The target is a DUF3168 domain-containing protein from Blastococcus.

Target sequence: MISSALLQYLDSIGIVVYGRTGNDAFLEDLPDQPVAAVAAFTRPGGADTDGGHGYDEPAVQFLVRGNKANPATPGRARAGYTRAVAIRDALHGLSGVTIAEGTDDEVYVVQCLATQSEPTNIGDDPDDRPRWSVPFRLEVYRPTALRP

Starting minibinder sequence: SSLSPEEIKKLRDEVFAEAEKLAEKTDSKRVKNSLNLRLKEFIEDGGLDEDAIADMRNAIEAAKND

Co-folded model of the target and the binder:
């Protein structure tokens, strides 16, 4: 799963904590806790053009949530932006690498490109926690399954 | 918040200094990157409240347990 592979990569370079104690990153869900959190969602990508060769053009969206706004600290409207930028900068232009190596999510990344120049604020949730969207388009090769 | 602005500032300075010290001394690139990102968030996102302090404490604990 490409979203899990990208979260594993981001964990390996210290951008998120995924699948271990203190986790703040989640697969296909943005839970209510912790307050500052990251979720990766697989989105509809391009059609498979090479049928059975393991090539794919998936899309992944990251949602980054910051801590809720506090009227005593008016800069809180930007909470989560710094991490959203760090995710974009870590993944934009990633190419020629295998990520999640040795796991069921192992994949070779031909190219990963952010589809926006910077994170998009998508509004606060019901608890006044700002949210940022960071979408990507990828070209990947997955390990091919043996045909029955 | 039940804490005064002065109490919040003191706690902020304490967790910032602890995180900065850990980031300087660690041999782990992952831990260093994580703490430096949290330090940047702490400065740039305007988080001077109890939630931002708690997030930094959690990052410090994750770094110690890595």
């Amino acid at each position: 799963m490409i979203s899990s592979a990208l979260l594993q990569y981001l964990d390996s370079i210290g951008i998120v904590v995924y699948g271990r104690t203190g986790n703040d990153a989640f697969l296909e869900d943005l839970p209510d806790q912790p307050v500052a959190a990251v979720a990766a969602f697989t989105r509809p990508g391009g059609a498979d053009t090479d049928g059975g060769h393991g090539y794919d053009e998936p899309a992944v969206q990251f949602l980054v949530r910051g801590n809720k706004a506090n009227p005593a600290t008016p800069g809180r409207a930007r909470a989560g932006y710094t991490r959203a930028v760090a995710i974009r900068d870590a993944l934009h232009g990633l190419s020629g690498v295998t990520i999640a190596e040795g796991t069921d999510d192992e994949v070779y990344v031909v190219q990963c490109l952010a589809t926006q120049s910077e994170p998009t604020n998508i509004g606060d949730d019901p608890d006044d926690r700002p949210r940022w969207s960071v979408p990507f388009r990828l070209e990947v090769y997955r390990p091919t399954a043996l045909r029955p | 918040s039940s804490l005064s602005p002065e109490e919040i500032k003191k706690l902020r300075d304490e967790v910032f200094a602890e995180a900065e010290k850990l980031a300087e001394k660690t041999d782990s690139k992952r831990v260093k990157n994580s703490l430096n990102l949290r330090l940047k968030e702490f400065i740039e996102d305007g988080g001077l409240d109890e939630d931002a302090i708690a997030d930094m404490r959690n990052a410090i604990e994750a770094a110690k347990n890595d």

Every structure and binding outcome here is a prediction drawn from a modeled interface, not a measurement.

## Mutant 1

The binder swaps Arg38→Tyr + Asp49→Tyr are predicted to be harmful relative to the starting design, the first baseline. Arg38, on helix 2, forms a salt bridge with target Asp24. Tyrosine hydrogen-bonds to target Asp24 and Arg83 but has no charge, and binder Glu41 loses its salt bridge to that arginine. Position 49 only grazes the target either way, so the lost charge pairs are the likelier cause.

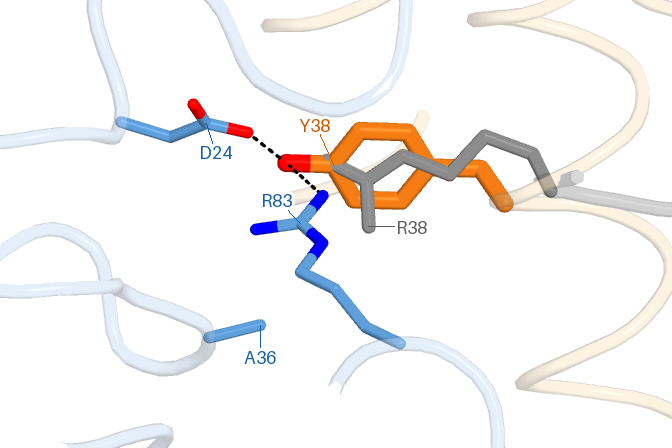
Arg38→Tyr, with the old side chain in gray, the new one in orange, and target Asp24, Ala36 and Arg83 in blue. The close-ups each come from a single predicted structure, whose polar contacts are dashed; the text goes by what most predictions agree on, which may be fewer bonds.

## Mutant 2

Glu41→Arg + Glu44→Lys is predicted to be very harmful. On helix 2, Glu41 rests against target Thr82 and pairs with target Arg83, while Glu44 brushes target Arg78. The mutant cannot be placed reliably, plausibly because both swaps bring positive charge toward these arginines.

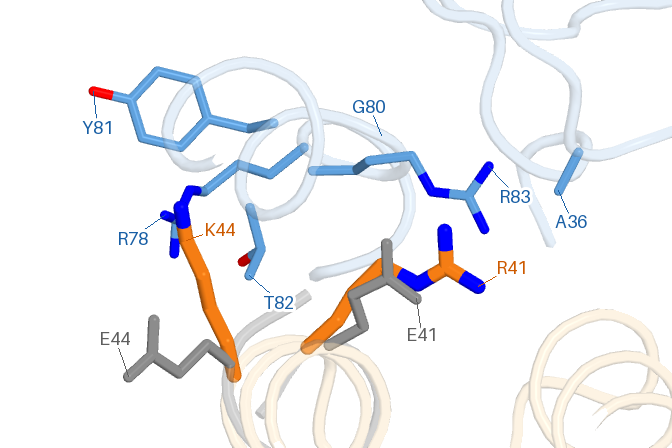
Glu41→Arg + Glu44→Lys, laid onto the baseline pose near target Arg78, Thr82 and Arg83.

## Mutant 3

For Arg30→Gly + Asp49→Gln, the predicted effect is very harmful. Arg30, on helix 2, makes a salt bridge with target Asp11 and touches target Ser12, whereas Asp49 is peripheral. No dependable binding mode emerges. Glycine removes the bridging side chain and may loosen the helix, though neither swap is tested alone.

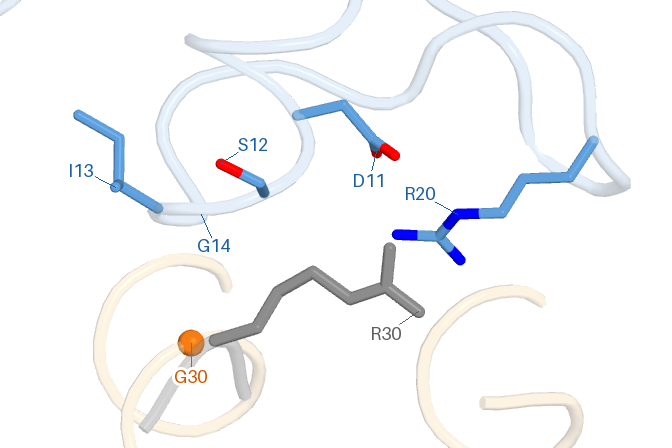
Arg30→Gly beside target Asp11, Ser12 and Arg20.

## Mutant 4

Phe42→His + Leu48→Pro is predicted to be helpful and becomes the baseline. Leu48, in the loop between helices 2 and 3, hardly reaches the target, but proline lies against target Lys68, Ala69 and Asn70. His42 only grazes target Asn67. Elsewhere, binder Asp45 gains a hydrogen bond to the backbone of target Tyr81, while binder Asp55 loses one to target Asn67. Proline may stiffen the loop in a shape that fits, but the credit belongs to the pair.

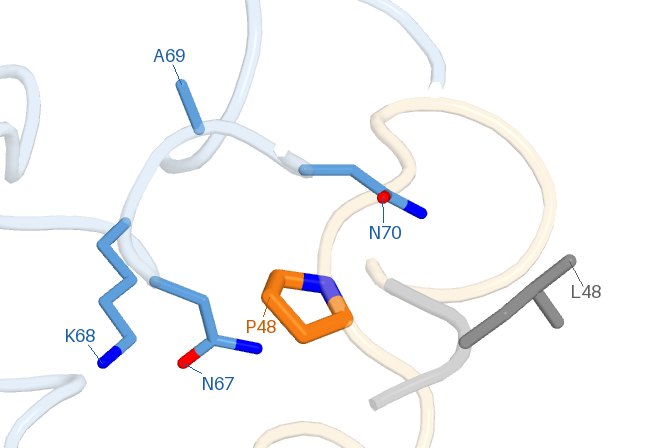
Leu48→Pro near target Lys68, Ala69 and Asn70, with the old binder laid onto the new pose.

## Mutant 5

Against this new baseline, Leu37→Lys + Asp66→Glu is predicted to be very harmful. Leu37, on helix 2, sits against the nonpolar target residues Ile15 and Ala86, and the binder's terminal Asp66 pairs with target Arg20. The mutant's placement is uncertain. Since glutamate preserves the charge at 66, the stronger suspect is a charged lysine in a hydrophobic patch.

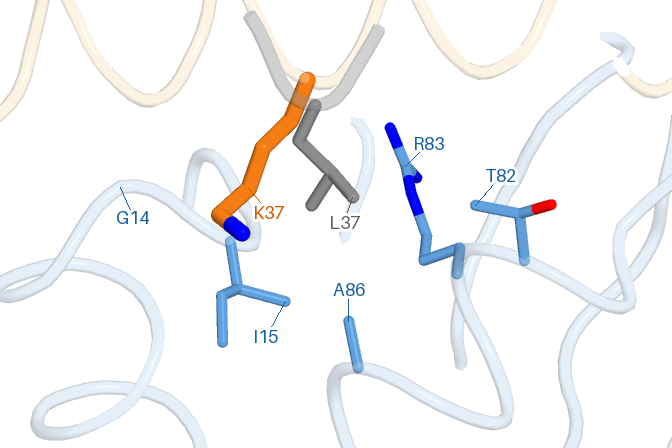
Leu37→Lys among target Ile15, Arg83 and Ala86.

## Mutant 6

Asp49→Ser + Asp55→Asn is predicted to be harmless, leaving binding about unchanged, and is not kept. On helix 3, Asn55 settles against target Ala36, which aspartate only skims, and hydrogen-bonds to target Asn67. Ser49 makes little contact. Binder Asp45 loses its bonds to the target backbone at Tyr81 and Thr82, so gains and losses may cancel.

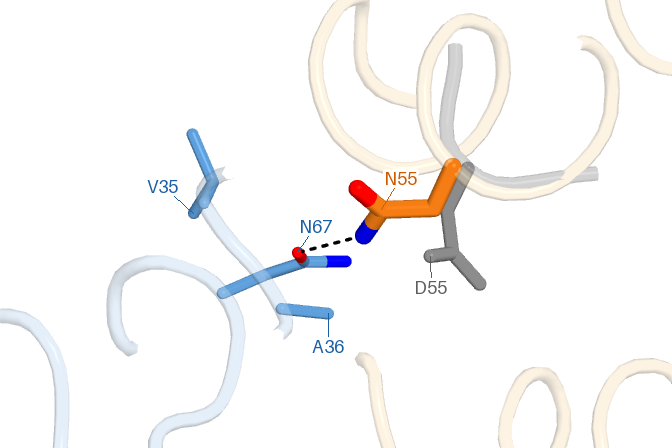
Asp55→Asn with target Val35, Ala36 and Asn67.

## Mutant 7

Together, Lys29→Pro + Asp55→Asn + Glu61→Ala are predicted to be helpful, and all three join the baseline. Asn55 again meets target Ala36 but now hydrogen-bonds to target Arg83. Binder Glu41 fits more closely against that arginine, and binder Asp51 gains a bond to the backbone of target Lys68. Pro29 has no lasting target contact, and Ala61 largely withdraws from target Thr21. Because Asn55 brings no net gain in mutant 6, the benefit may depend on the accompanying swaps.

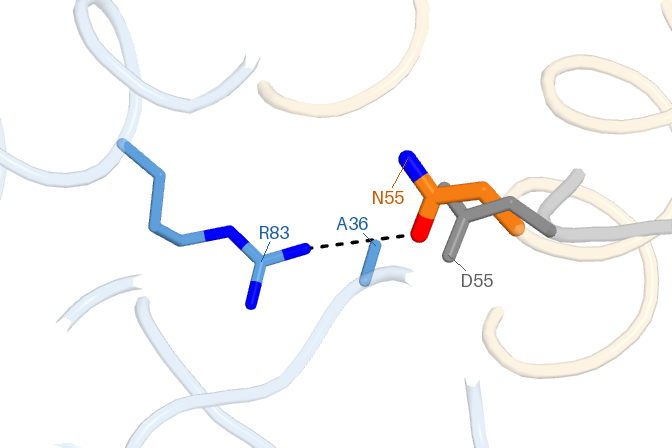
Asp55→Asn with target Ala36 and Arg83.

## Mutant 8

A harmful effect is predicted for Arg38→Thr + Glu44→Ala + Ala52→Thr. Short, neutral Thr38 trades the salt bridge with target Asp24 for a hydrogen bond to target Arg83. Positions 44 and 52 remain marginal contacts, yet binder Asp51 loses its bond to target Lys68. Either loss could contribute.

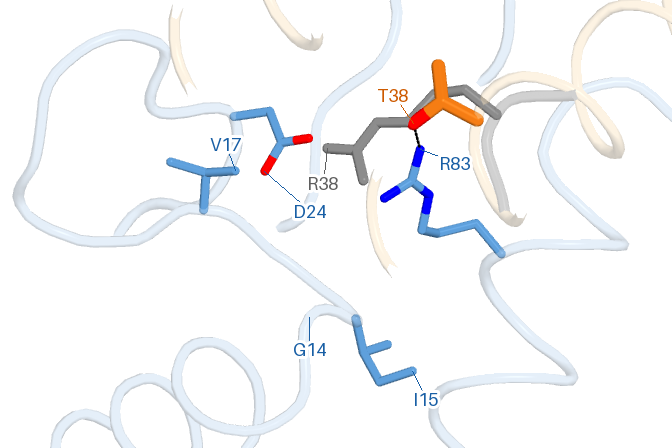
Arg38→Thr near target Ile15, Asp24 and Arg83.

## Mutant 9

Glu44→Ala + Ala52→Thr, with Arg38 left in place, is also predicted to be harmful. Before and after, these positions only brush target Thr82 and Asn67, respectively. The cost appears indirect: binder Asp45 no longer nestles against target Thr82, and binder Asp51 again lets go of the target backbone at Lys68.

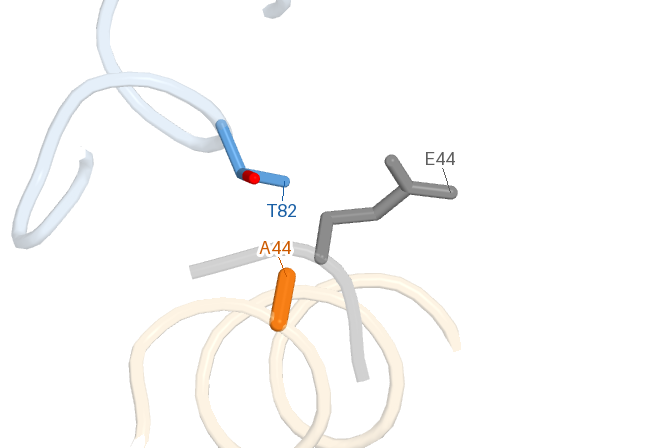
Glu44→Ala beside target Thr82.

## Mutant 10

Arg38→Thr + Ile43→Arg is predicted to be harmful. Position 43 has no persistent target contact in either form, while Thr38 again gives up target Asp24 for a hydrogen bond to target Arg83. This suggests that the bond is a poor substitute for the salt bridge, although Arg43 could also disturb the binder's own fold.

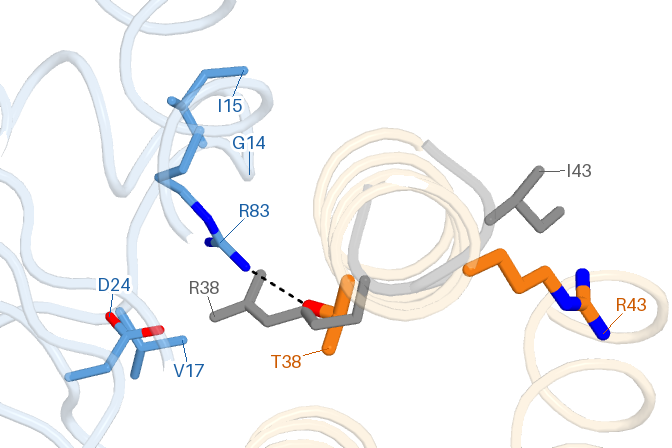
Arg38→Thr + Ile43→Arg, with target Val17, Asp24 and Arg83.

## Mutant 11

With Arg30→His + Ala61→Ser + Asp66→Gln, the change is predicted to be very harmful. His30 touches target Ser12 and Ile13 but, being shorter and mostly neutral, does not replace the salt bridge to target Asp11. Positions 61 and 66 have only faint contacts in this baseline, which points to Arg30 as the main loss.

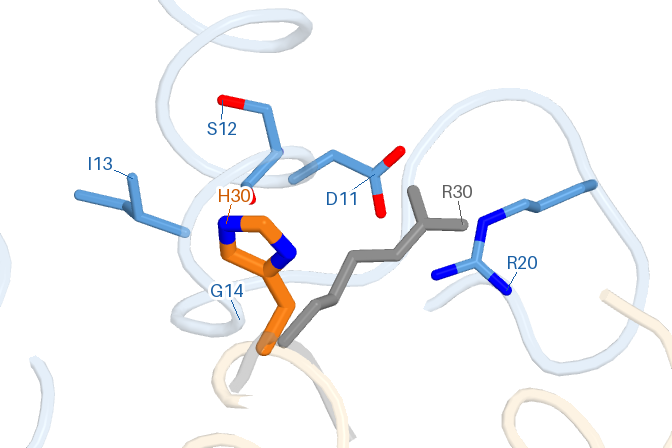
Arg30→His near target Asp11, Ser12 and Ile13.

## Mutant 12

The helix 3 swaps Ala52→Thr + Asn65→Ala are predicted to be harmful. Ala65 preserves the contact with target Thr21, and Thr52 scarcely meets target Asn67. As in the earlier Thr52 mutants, binder Asp45 loses its close fit to target Thr82, and binder Asp51 its bond to target Lys68. Threonine, branched and less suited to helices than alanine, may unsettle this region.

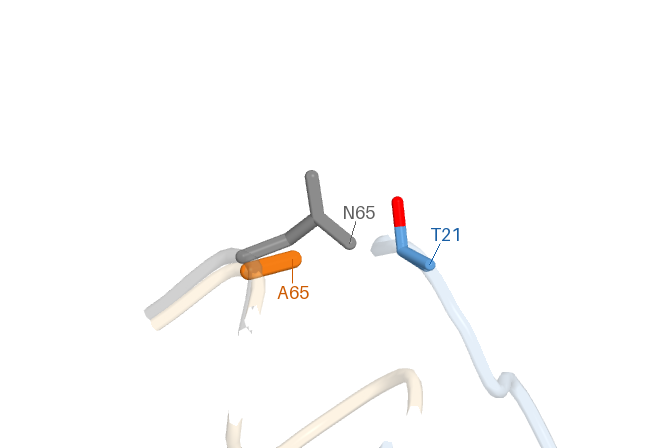
Asn65→Ala beside target Thr21.

## Mutant 13

Glu44→Pro + Asp66→Phe is predicted to be very harmful. Phe66 adds contact with target Val17 and Arg20, but binder Asp45 loses its hydrogen bonds to target Thr82 and its contact with target Arg78. Proline lacks the backbone hydrogen that a helix uses for bonding, so Pro44 may distort the end of helix 2 and displace its neighbor.

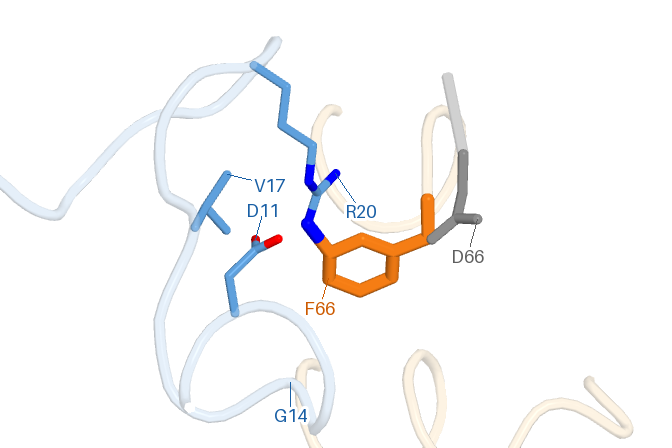
Asp66→Phe near target Val17 and Arg20.

## Mutant 14

For Glu44→Met + Asp51→Asn + Ala52→Pro, the predicted effect is harmful. Asn51 lies against target Val35 and Asn67 but lacks aspartate's hydrogen bond to the backbone of target Lys68. Met44 and Pro52 stay at the fringe of the interface. The missing bond may matter, as may proline's constraint early in helix 3.

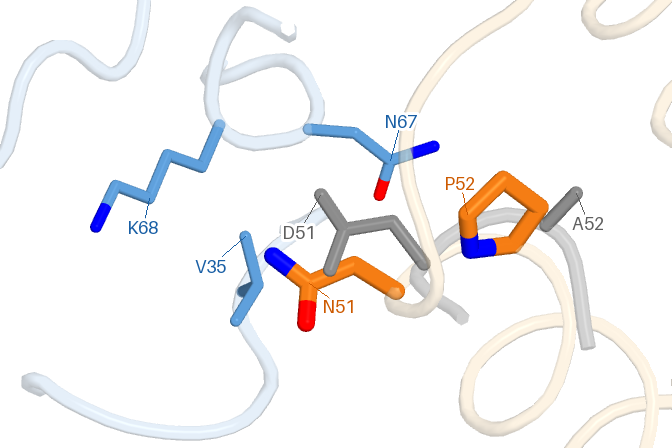
Asp51→Asn + Ala52→Pro with target Val35, Asn67 and Lys68.

## Mutant 15

Asp51→Thr + Ala62→Glu is predicted to be very harmful. Thr51 loses the bond to target Lys68 and most contact with target Asn67. Glu62 exchanges alanine's nonpolar contact with target Val17 for a salt bridge to target Arg20, and binder Asn65 comes away from target Thr21. The new charge pair apparently cannot offset losses at both ends of helix 3.

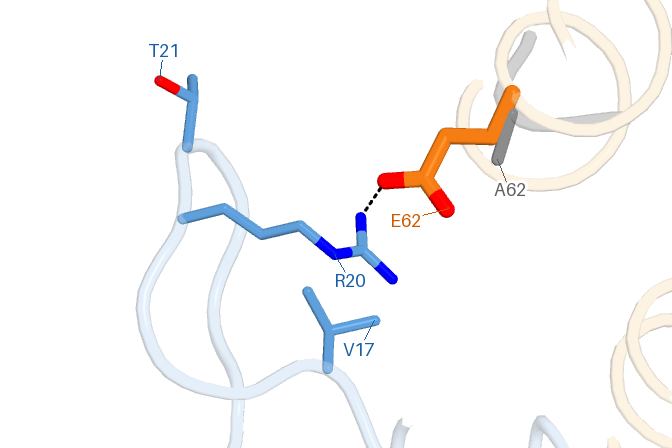
Ala62→Glu near target Val17, Arg20 and Thr21, with the old binder laid onto the new pose.

## Mutant 16

The pair Arg30→Phe + Asn58→Gln is predicted to be very harmful. Phe30 lies against target Gly14, Val17 and Arg20, and the longer Gln58 hydrogen-bonds to the target backbone at Gly22 and Asn23. These additions seem to count for less than the salt bridge to target Asp11, which phenylalanine, like glycine, cannot form.

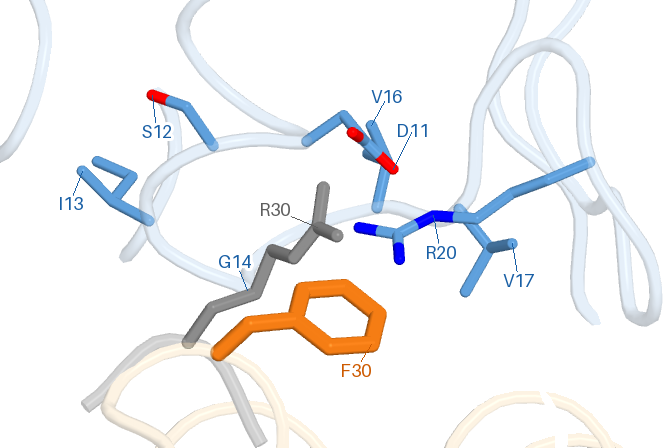
Arg30→Phe among target Asp11, Gly14, Val17 and Arg20.

## Mutant 17

Arg38→Ser + Asp51→Ala is predicted to be very harmful. Little Ser38 loses the salt bridge to target Asp24 and finds no stable replacement, while Ala51 cannot make aspartate's bond to target Lys68. Binder Asp45 also loosens its hold on target Thr82. Weakening helices 2 and 3 together probably explains the size of the drop.

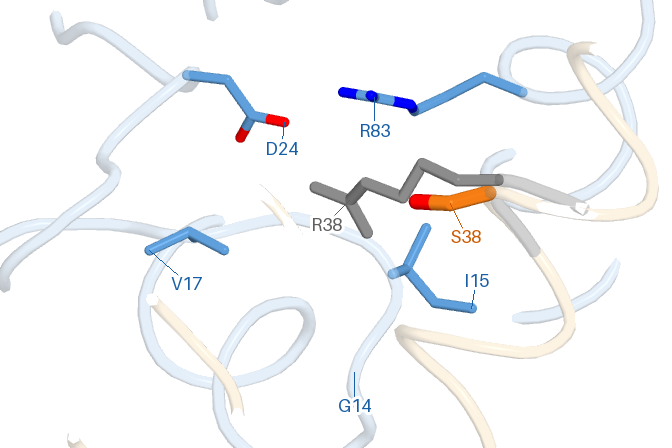
Arg38→Ser near target Asp24 and Arg83.

## What the predictions favor

The best design is mutant 7, whose predicted binding is far better than the starting design's. It carries Lys29→Pro + Phe42→His + Leu48→Pro + Asp55→Asn + Glu61→Ala, and its interface is modeled with confidence.

Final sequence: SSLSPEEIKKLRDEVFAEAEKLAEKTDSPRVKNSLNLRLKEHIEDGGPDEDAIANMRNAIAAAKND

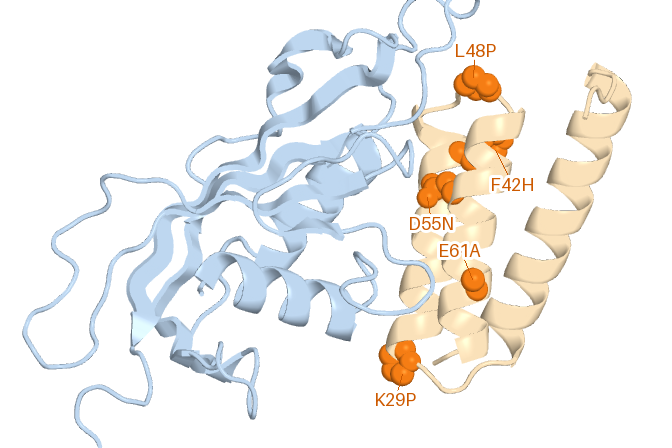
The final complex, with the target in pale blue, the binder in pale orange, and side chains that differ from the start as orange spheres.

On binder helix 2, the predictions favor arginines at 30 and 38 to reach target Asp11 and Asp24, even with target arginines close by. They also favor a hydrophobic Leu37 against target Ile15 and Ala86, an acidic Glu41 paired with target Arg83, and Asp45 hydrogen-bonded to target Thr82.

Beyond that helix, they favor Pro48 and Asp51 against target Lys68, a polar Asn55 by target Ala36 and Arg83, and a small, nonpolar Ala62 on target Val17. All these preferences are inferred from combined swaps.

The predictions argue against placing charge at binder position 37, positive residues at 41 and 44 together, proline at 44 or threonine at 52. Above all, they disfavor giving up the salt bridges to target Asp11, Asp24 and Arg83, even in exchange for new contacts.